A binder for this site on the DUF1289 domain-containing protein from Gammaproteobacteria has two kinds of chemistry to satisfy. The mostly helical surface mixes nonpolar side chains, which favor burial, with charged ones, which are costly to strip of water unless given a polar partner. The binder here is a nanobody, numbered sequentially along its chain. All structures, and the effect of every sequence change, are inferred by computation rather than measured.

Target sequence: MKPNATTAMEQLIEEVRFTIPFELPVSDLCSGICNGCSKKLIDFLDIEIGDWEQRLQQGEKPGLGDIEKLAKTSRKIYRVLQKNKLV

Starting nanobody: QVQLVESGGGSVQAGGSLRLSCAASGSTLFIDTMGWFRQAPGKEREGVAALNTDDGSTYYADSVKGRFTVSLDNAKNTVYLQMNSLKPEDTALYYCAATKQPSTEYLSPAQYDYWGQGTQVTVSA

Backbone model:
Amino acid sequence: MKPNATTAMEQLIEEVRFTIPFELPVSDLCSGICNGCSKKLIDFLDIEIGDWEQRLQQGEKPGLGDIEKLAKTSRKIYRVLQKNKLV
Amino acid sequence: QVQLVESGGGSVQAGGSLRLSCAASGSTLFIDTMGWFRQAPGKEREGVAALNTDDGSTYYADSVKGRFTVSLDNAKNTVYLQMNSLKPEDTALYYCAATKQPSTEYLSPAQYDYWGQGTQVTVSA
Repeated sequence: MKPNATTAMEQLIEEVRFTIPFELPVSDLCSGICNGCSKKLIDFLDIEIGDWEQRLQQGEKPGLGDIEKLAKTSRKIYRVLQKNKLV
Repeated sequence: QVQLVESGGGSVQAGGSLRLSCAASGSTLFIDTMGWFRQAPGKEREGVAALNTDDGSTYYADSVKGRFTVSLDNAKNTVYLQMNSLKPEDTALYYCAATKQPSTEYLSPAQYDYWGQGTQVTVSA
């Protein structure tokens, strides 16, 4: 049984927060070789996730397109982090 | 946190067909590759087919090329193995597997982190 759109977005956000290292200290991102691209991507995703968390708490209903876009963006960022050995 | 559940196994006469299904649940967002493996009694587990979830590329063991087709239904988070022209030597316990790590060793069991319980396929002469 498929979850409704709000539940699907909540589950997506939960998985992203569990998987993406939002709490990684700057020293790990810039330990002699500053990886500014990864920090920018993590910060961008943090903002996007936080925005959706606030919108959902305020009762906004996401569309399927919103879910697909966030999922695709999250996968792309994850692959960059994998290449940079941060995950 | 990835659970894989296989279904569709059973008994069939040589020359017959079966379709296996593998439903993925849990933290599936970051899965890179899903694969099918099999193990006959007294033998080591071997790779059968695999599918990369990003670009849809498929990979097959030589012993099954032209007979088996792996496919993915993204809407259902389900991978399928269509097995045609079955032979007695295809008899085995078939496993679904998944990994979140990129790799070029798609048919190696060592590359996969998540495994299902297996579904039995028996092909009678």

The nanobody's CDR1 sits at the center of the interface, with L29 and F30 lying against the target. D54 in CDR2 pairs with target R75 and R79, while CDR3 reaches target Q82. Each variant is compared with the baseline, the best design up to that point.

## Variant 1: P102I

In the predictions, P102I appears to be neutral for binding. The CDR3 proline rests against target Q82, whereas isoleucine leans on target R79, and binder F30 loses its backbone hydrogen bond to that arginine. Gains and losses may cancel, and the baseline stands.

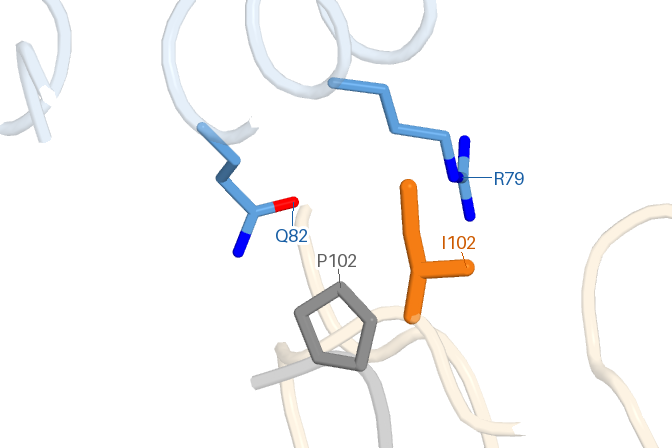
P102I near target R79 and Q82, with the old side chain gray, the new one orange and target residues blue. Only one of the repeated predictions is pictured each time, with dashes for its possible hydrogen bonds; a bond that most other predictions lack is treated as absent in the text.

## Variant 2: G26S/S27I

When G26S/S27I is modeled, the complex is destabilized. In the baseline's CDR1, G26 grazes target E15 and S27 lies against it, but the variant has no reliable pose. Losing glycine's flexibility or putting a nonpolar branch beside a carboxylate could each be responsible. Neither replacement is kept.

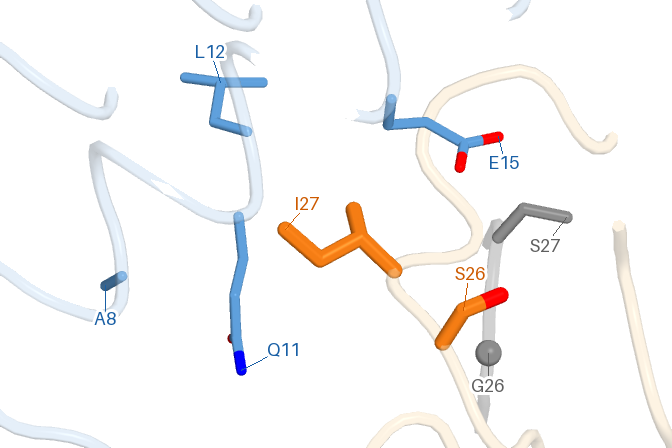
G26S/S27I near target A8, Q11, L12 and E15.

## Variant 3: D32W

Against the target, D32W makes for an essentially unchanged binder in the model. The CDR1 aspartate only brushes target R79, while tryptophan settles against it, a common pairing for aromatic rings and arginine. Binder F30 loses its backbone hydrogen bond to R79, perhaps offsetting the gain, and the replacement is set aside.

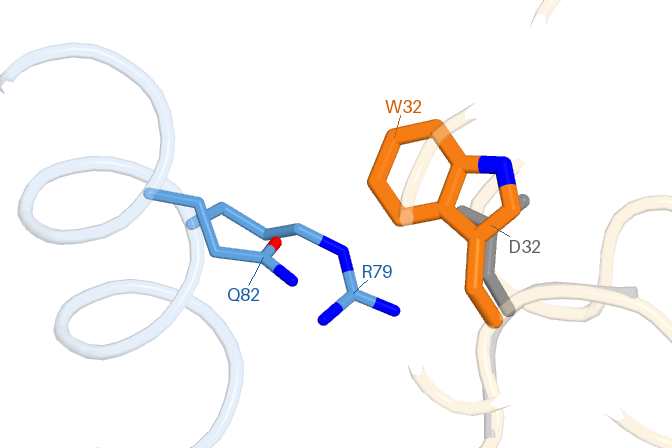
D32W near target R79 and Q82.

## Variant 4: T28R/K100Y

For the T28R/K100Y variant, the predicted affinity declines sharply. Both original residues bond through their backbones, T28 in CDR1 to target E15 and K100 in CDR3 to target Q82. Larger side chains might displace those backbones, but the variant cannot be placed with confidence and neither replacement can be singled out. Both are dropped.

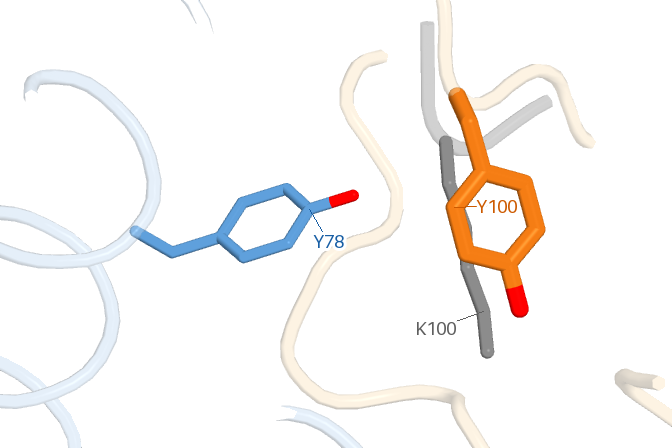
K100Y near target Y78.

## Variant 5: I31G/D32Y

With I31G/D32Y introduced, the computed affinity falls steeply. Binder I31 had made a backbone hydrogen bond to target R75, with D32 at the fringe of target R79, and now no dependable pose emerges. Glycine could loosen CDR1, although this pair alone cannot assign blame. The baseline is unchanged.

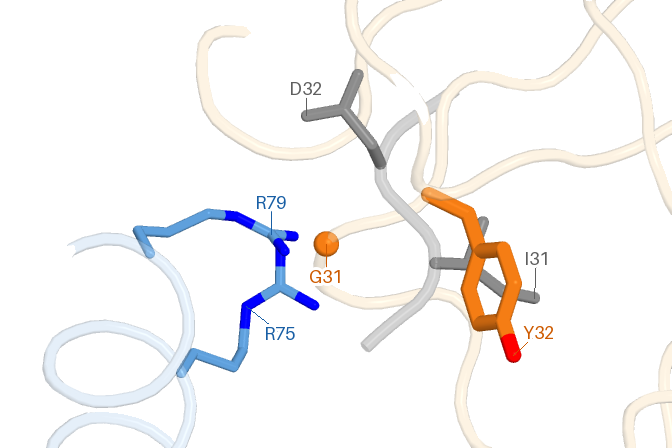
I31G/D32Y laid onto the earlier design's pose, near target R75 and R79.

## Variant 6: L29M

L29M appears to compromise predicted binding severely and is rejected. The CDR1 leucine nestles among target L12, E15, A71 and R75, while its backbone bonds to E15 and R75. Methionine is also nonpolar, yet gives no convincing pose, suggesting that this pocket selects for shape as well as hydrophobicity.

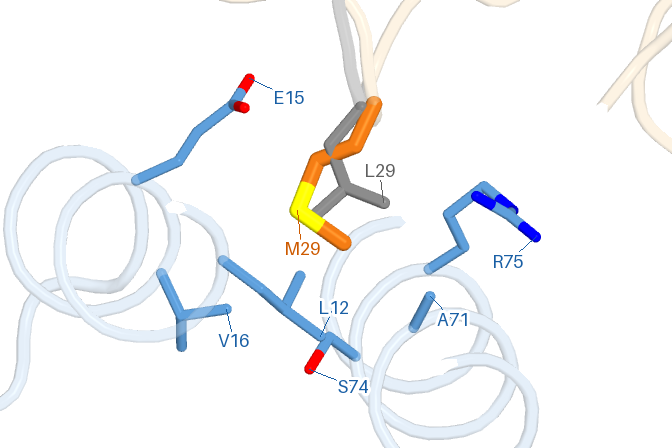
L29M among target L12, E15, V16, A71, S74 and R75.

## Variant 7: L29F

When L29F is modeled, the complex is strongly destabilized, and the binder has no settled placement. A rigid ring may be too large for the space between target L12 and A71. With both a flexible chain and an aromatic ring faring badly, leucine's compact branch seems to matter, and it stays.

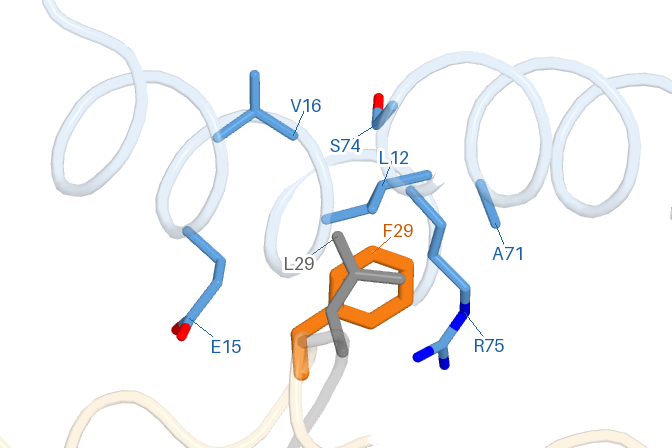
L29F among target L12, E15, V16, A71, S74 and R75.

## Variant 8: E105R/Q111N

E105R/Q111N makes for a better predicted binder and becomes the baseline. Neither CDR3 position touches the target consistently, before or after, and binder F30 loses its contact with target E15. The contacts therefore do not explain the gain. An indirect effect on loop shape is possible, but neither replacement can be credited alone.

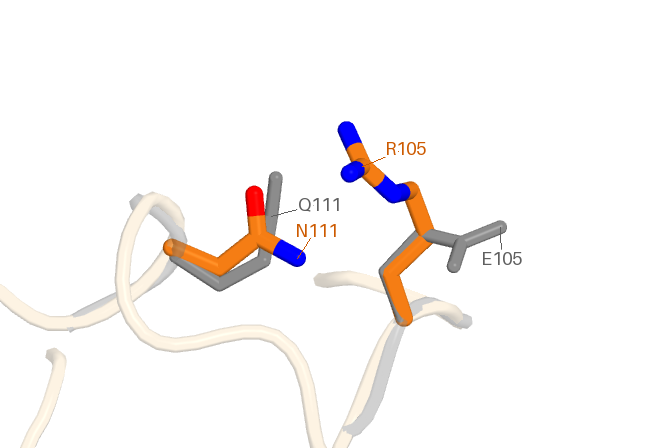
E105R/Q111N, with the old binder laid onto the new pose and no target residue close enough to draw.

## Variant 9: F30L

For F30L, the modeled affinity declines greatly, so the baseline holds. The CDR1 phenylalanine sits against target T19, S74, R75 and Y78, and its backbone bonds to target R79. Leucine yields no trustworthy pose. It keeps the nonpolar character but probably cannot cover the same surface as a broad, flat ring.

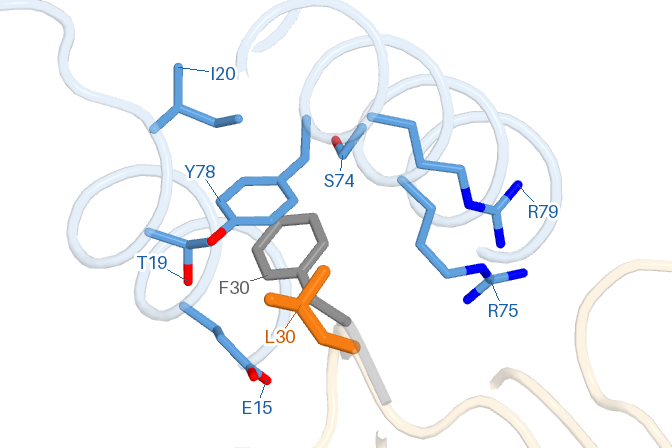
F30L among target T19, I20, S74, R75, Y78 and R79.

## Variant 10: I31D

With I31D introduced, the predicted affinity falls far below the baseline's, and the replacement is discarded. Isoleucine only skims target R79 here, and an aspartate might seem a natural partner for the nearby arginines. Yet the pose becomes uncertain, hinting that I31 matters more for shaping CDR1 than for touching the target.

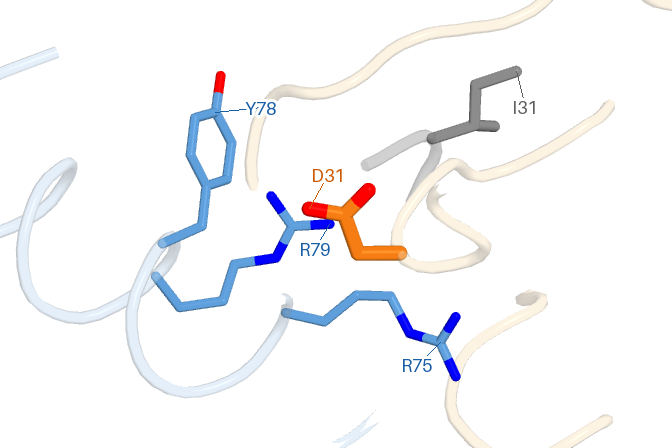
I31D laid onto the earlier design's pose, near target R75, Y78 and R79.

## Variant 11: D32Y

D32Y appears to boost binding in the model and is carried forward. In this baseline, D32 forms a salt bridge with target R79. Tyrosine trades that for close contact with the same arginine, while binder D54 loses its salt bridge to target R75.

A ring against arginine may offer useful surface without the cost of dehydrating a carboxylate. Tryptophan brought no gain here, though on a different baseline. The result also shifts suspicion in variant 5 toward I31G, with the same caveat.

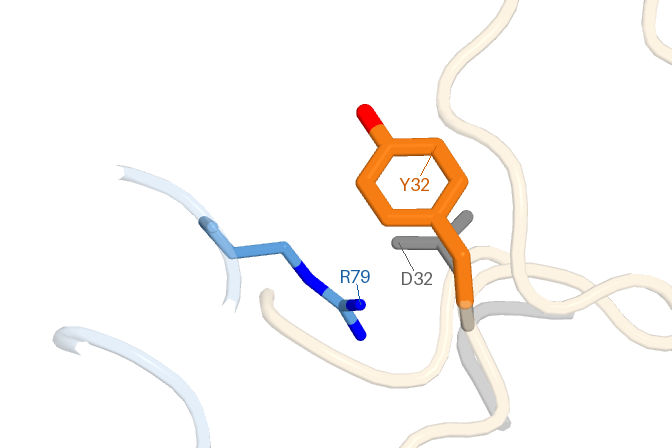
D32Y beside target R79.

## Variant 12: I31F

When I31F is modeled, the complex is greatly destabilized. Binder I31 now makes a backbone hydrogen bond to target R79, and phenylalanine leaves no credible pose. Every variant altering this position has fared badly, consistent with isoleucine's branched shape holding the backbone in place. I31 is retained.

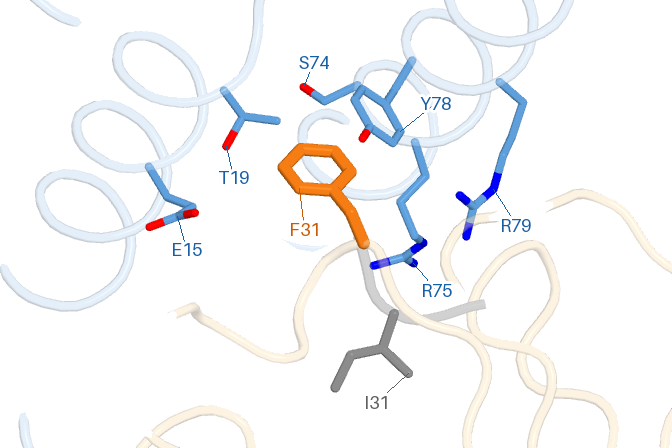
I31F near target R75, Y78 and R79.

## Variant 13: F30I

F30I makes for a much worse predicted binder and is not adopted. The ring's contacts with target T19, S74, R75 and Y78 give way to an unresolved pose. Like leucine, isoleucine seems unable to stand in for the ring, and branching close to the backbone may add strain.

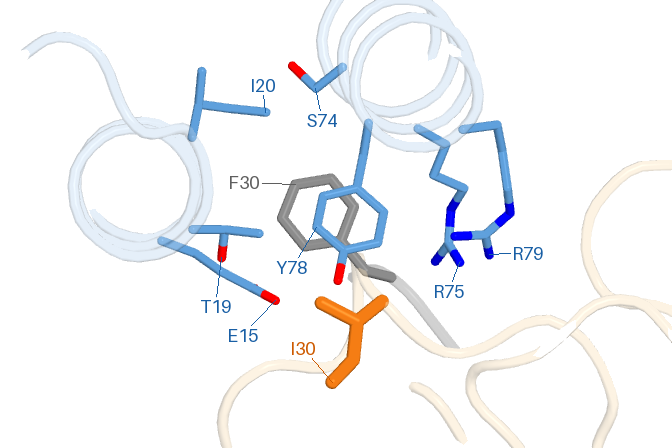
F30I among target T19, I20, S74, R75 and Y78.

## Variant 14: F30E

For F30E, the computed affinity declines steeply, and no firm pose is found. Glutamate could in principle pair with target R75, but it removes the ring from beside target T19 and Y78 and brings a charge into a likely sheltered spot. Phenylalanine stays.

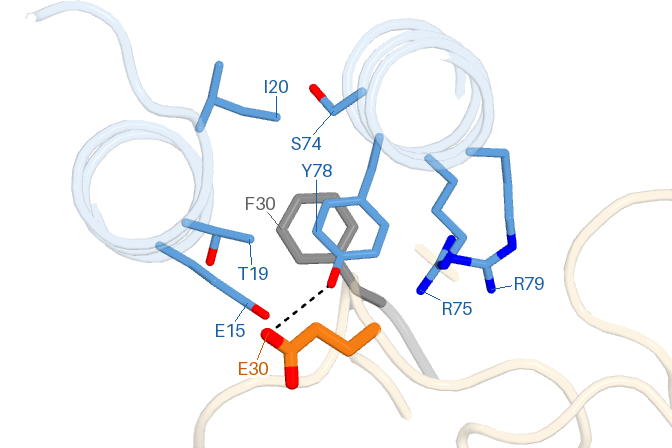
F30E among target T19, S74, R75, Y78 and R79.

## Variant 15: Q101E

With Q101E introduced, the predicted affinity holds steady. Either side chain at this CDR3 position makes only glancing contact with target Q82, so the added charge probably remains in water. Binder L29, I31 and T53 gain backbone hydrogen bonds to target R75, but without a clear benefit the baseline is kept.

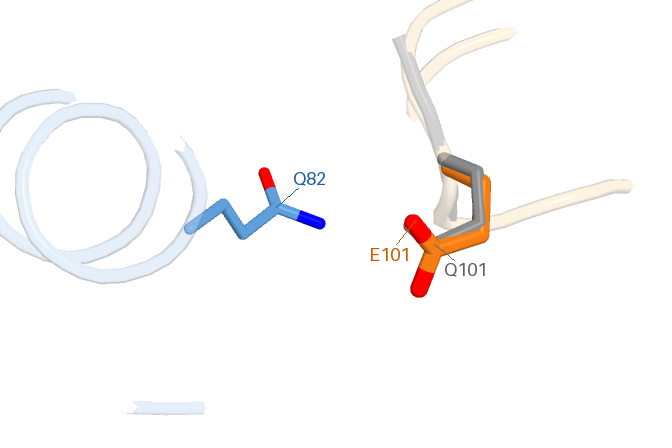
Q101E beside target Q82.

## Variant 16: F30R

F30R appears to compromise modeled binding heavily and is rejected. Arginine has a flat end, but it would put positive charge where the ring met target R75, close to target R79. The binder cannot be positioned reliably. Since both charges fare badly, loss of the nonpolar ring is the likelier common cause.

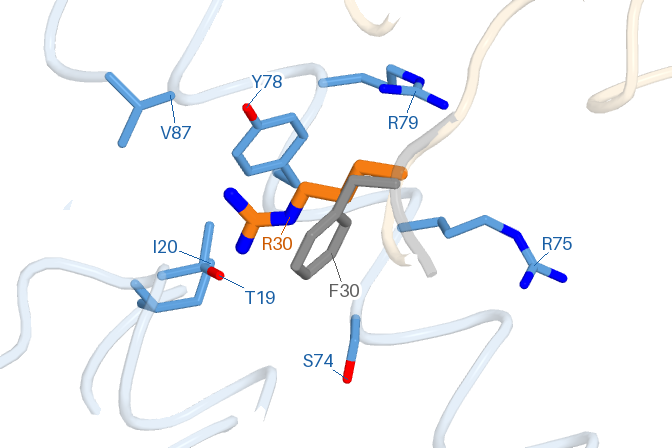
F30R laid onto the earlier design's pose, near target T19, R75, Y78 and R79.

## Variant 17: P102L

When P102L is modeled, the complex is stabilized, and this variant becomes the baseline. Proline touches only target Q82, whereas leucine keeps that contact and extends to target K83, plausibly along the nonpolar stems of both side chains. Binder F30 also picks up target I20. Isoleucine, tried on an earlier baseline, went toward R79 instead, so the position of the branch may matter.

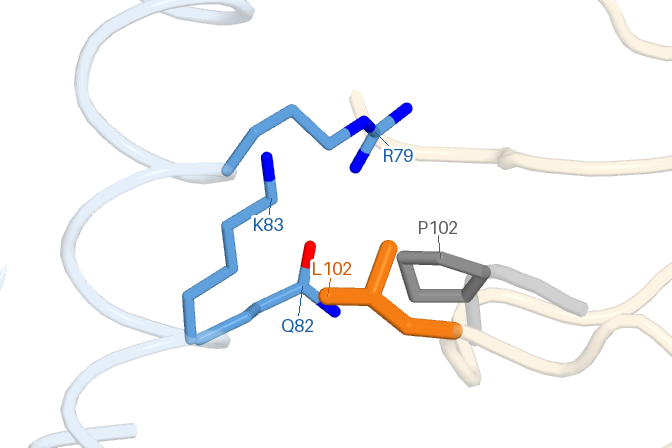
P102L near target R79, Q82 and K83.

## Variant 18: T28M

T28M makes for a far worse binder in the prediction and is dropped. Threonine lightly touches target E15, while methionine grazes target R75 instead. Binder Q1 gains contacts with target E15 and F18, and binder F30 with E15. However, three CDR1 backbone hydrogen bonds disappear: L29 to target E15, and F30 and I31 to target R79. The small threonine probably helps keep the loop aligned.

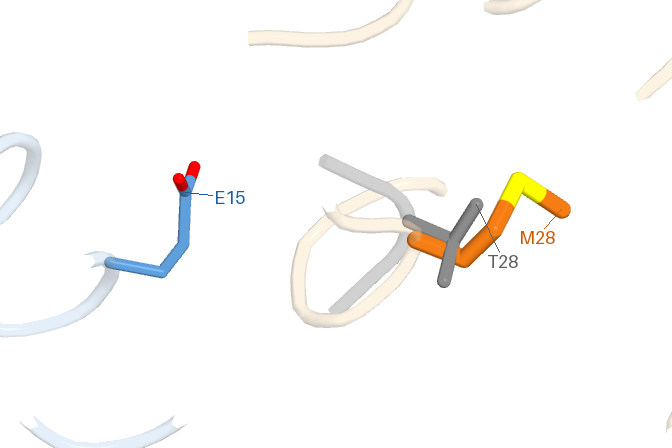
T28M beside target E15.

## Variant 19: F30H

For F30H, the expected affinity declines sharply, leaving the baseline in place. Phenylalanine lies against target T19, I20, S74, R75 and Y78, while histidine gives no well-defined pose. Its ring is aromatic but smaller and more polar, so flatness alone seems insufficient.

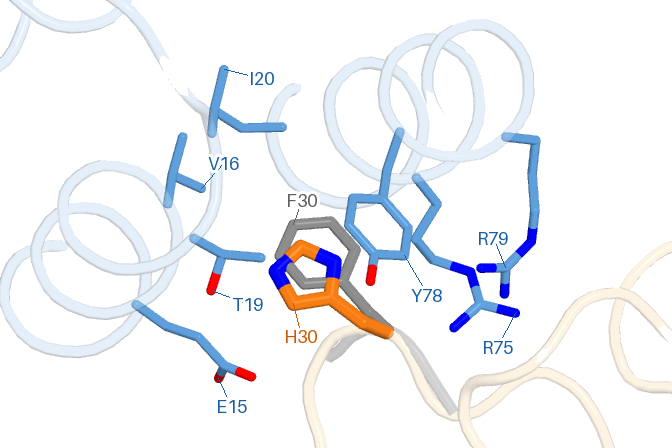
F30H laid onto the earlier design's pose, near target T19, I20, R75 and Y78.

## What the target favors

The best design carries D32Y/P102L/E105R/Q111N. It is predicted to bind far better than the starting nanobody, although confidence in its modeled interface is only moderate.

Final nanobody: QVQLVESGGGSVQAGGSLRLSCAASGSTLFIYTMGWFRQAPGKEREGVAALNTDDGSTYYADSVKGRFTVSLDNAKNTVYLQMNSLKPEDTALYYCAATKQLSTRYLSPANYDYWGQGTQVTVSA

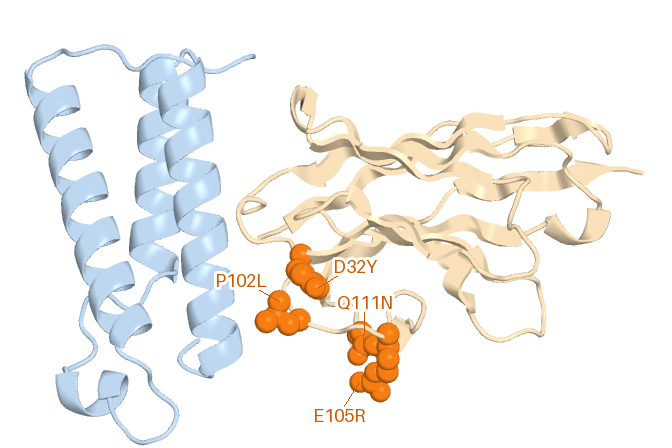
The final complex, with the target pale blue, the binder pale orange and side chains that differ from the start as orange spheres.

The predictions favor an interface carried by CDR1. Binder position 29 wants leucine against target L12 and A71, and position 30 wants phenylalanine among target T19, I20, S74, R75 and Y78. T28 and I31 seem to support a backbone that bonds to target E15, R75 and R79. In CDR2, T53 bonds to R75 and D54 pairs with both arginines in the final model, though neither was varied.

The modeled gains lie around this core: tyrosine at binder position 32 against target R79, leucine at 102 against target Q82 and K83, and the unexplained E105R/Q111N pair. The predictions argue against reshaping binder residues 28 to 31, even with similar side chains, and against putting a charge at 30 or an acid at 31 just because charged target residues lie nearby.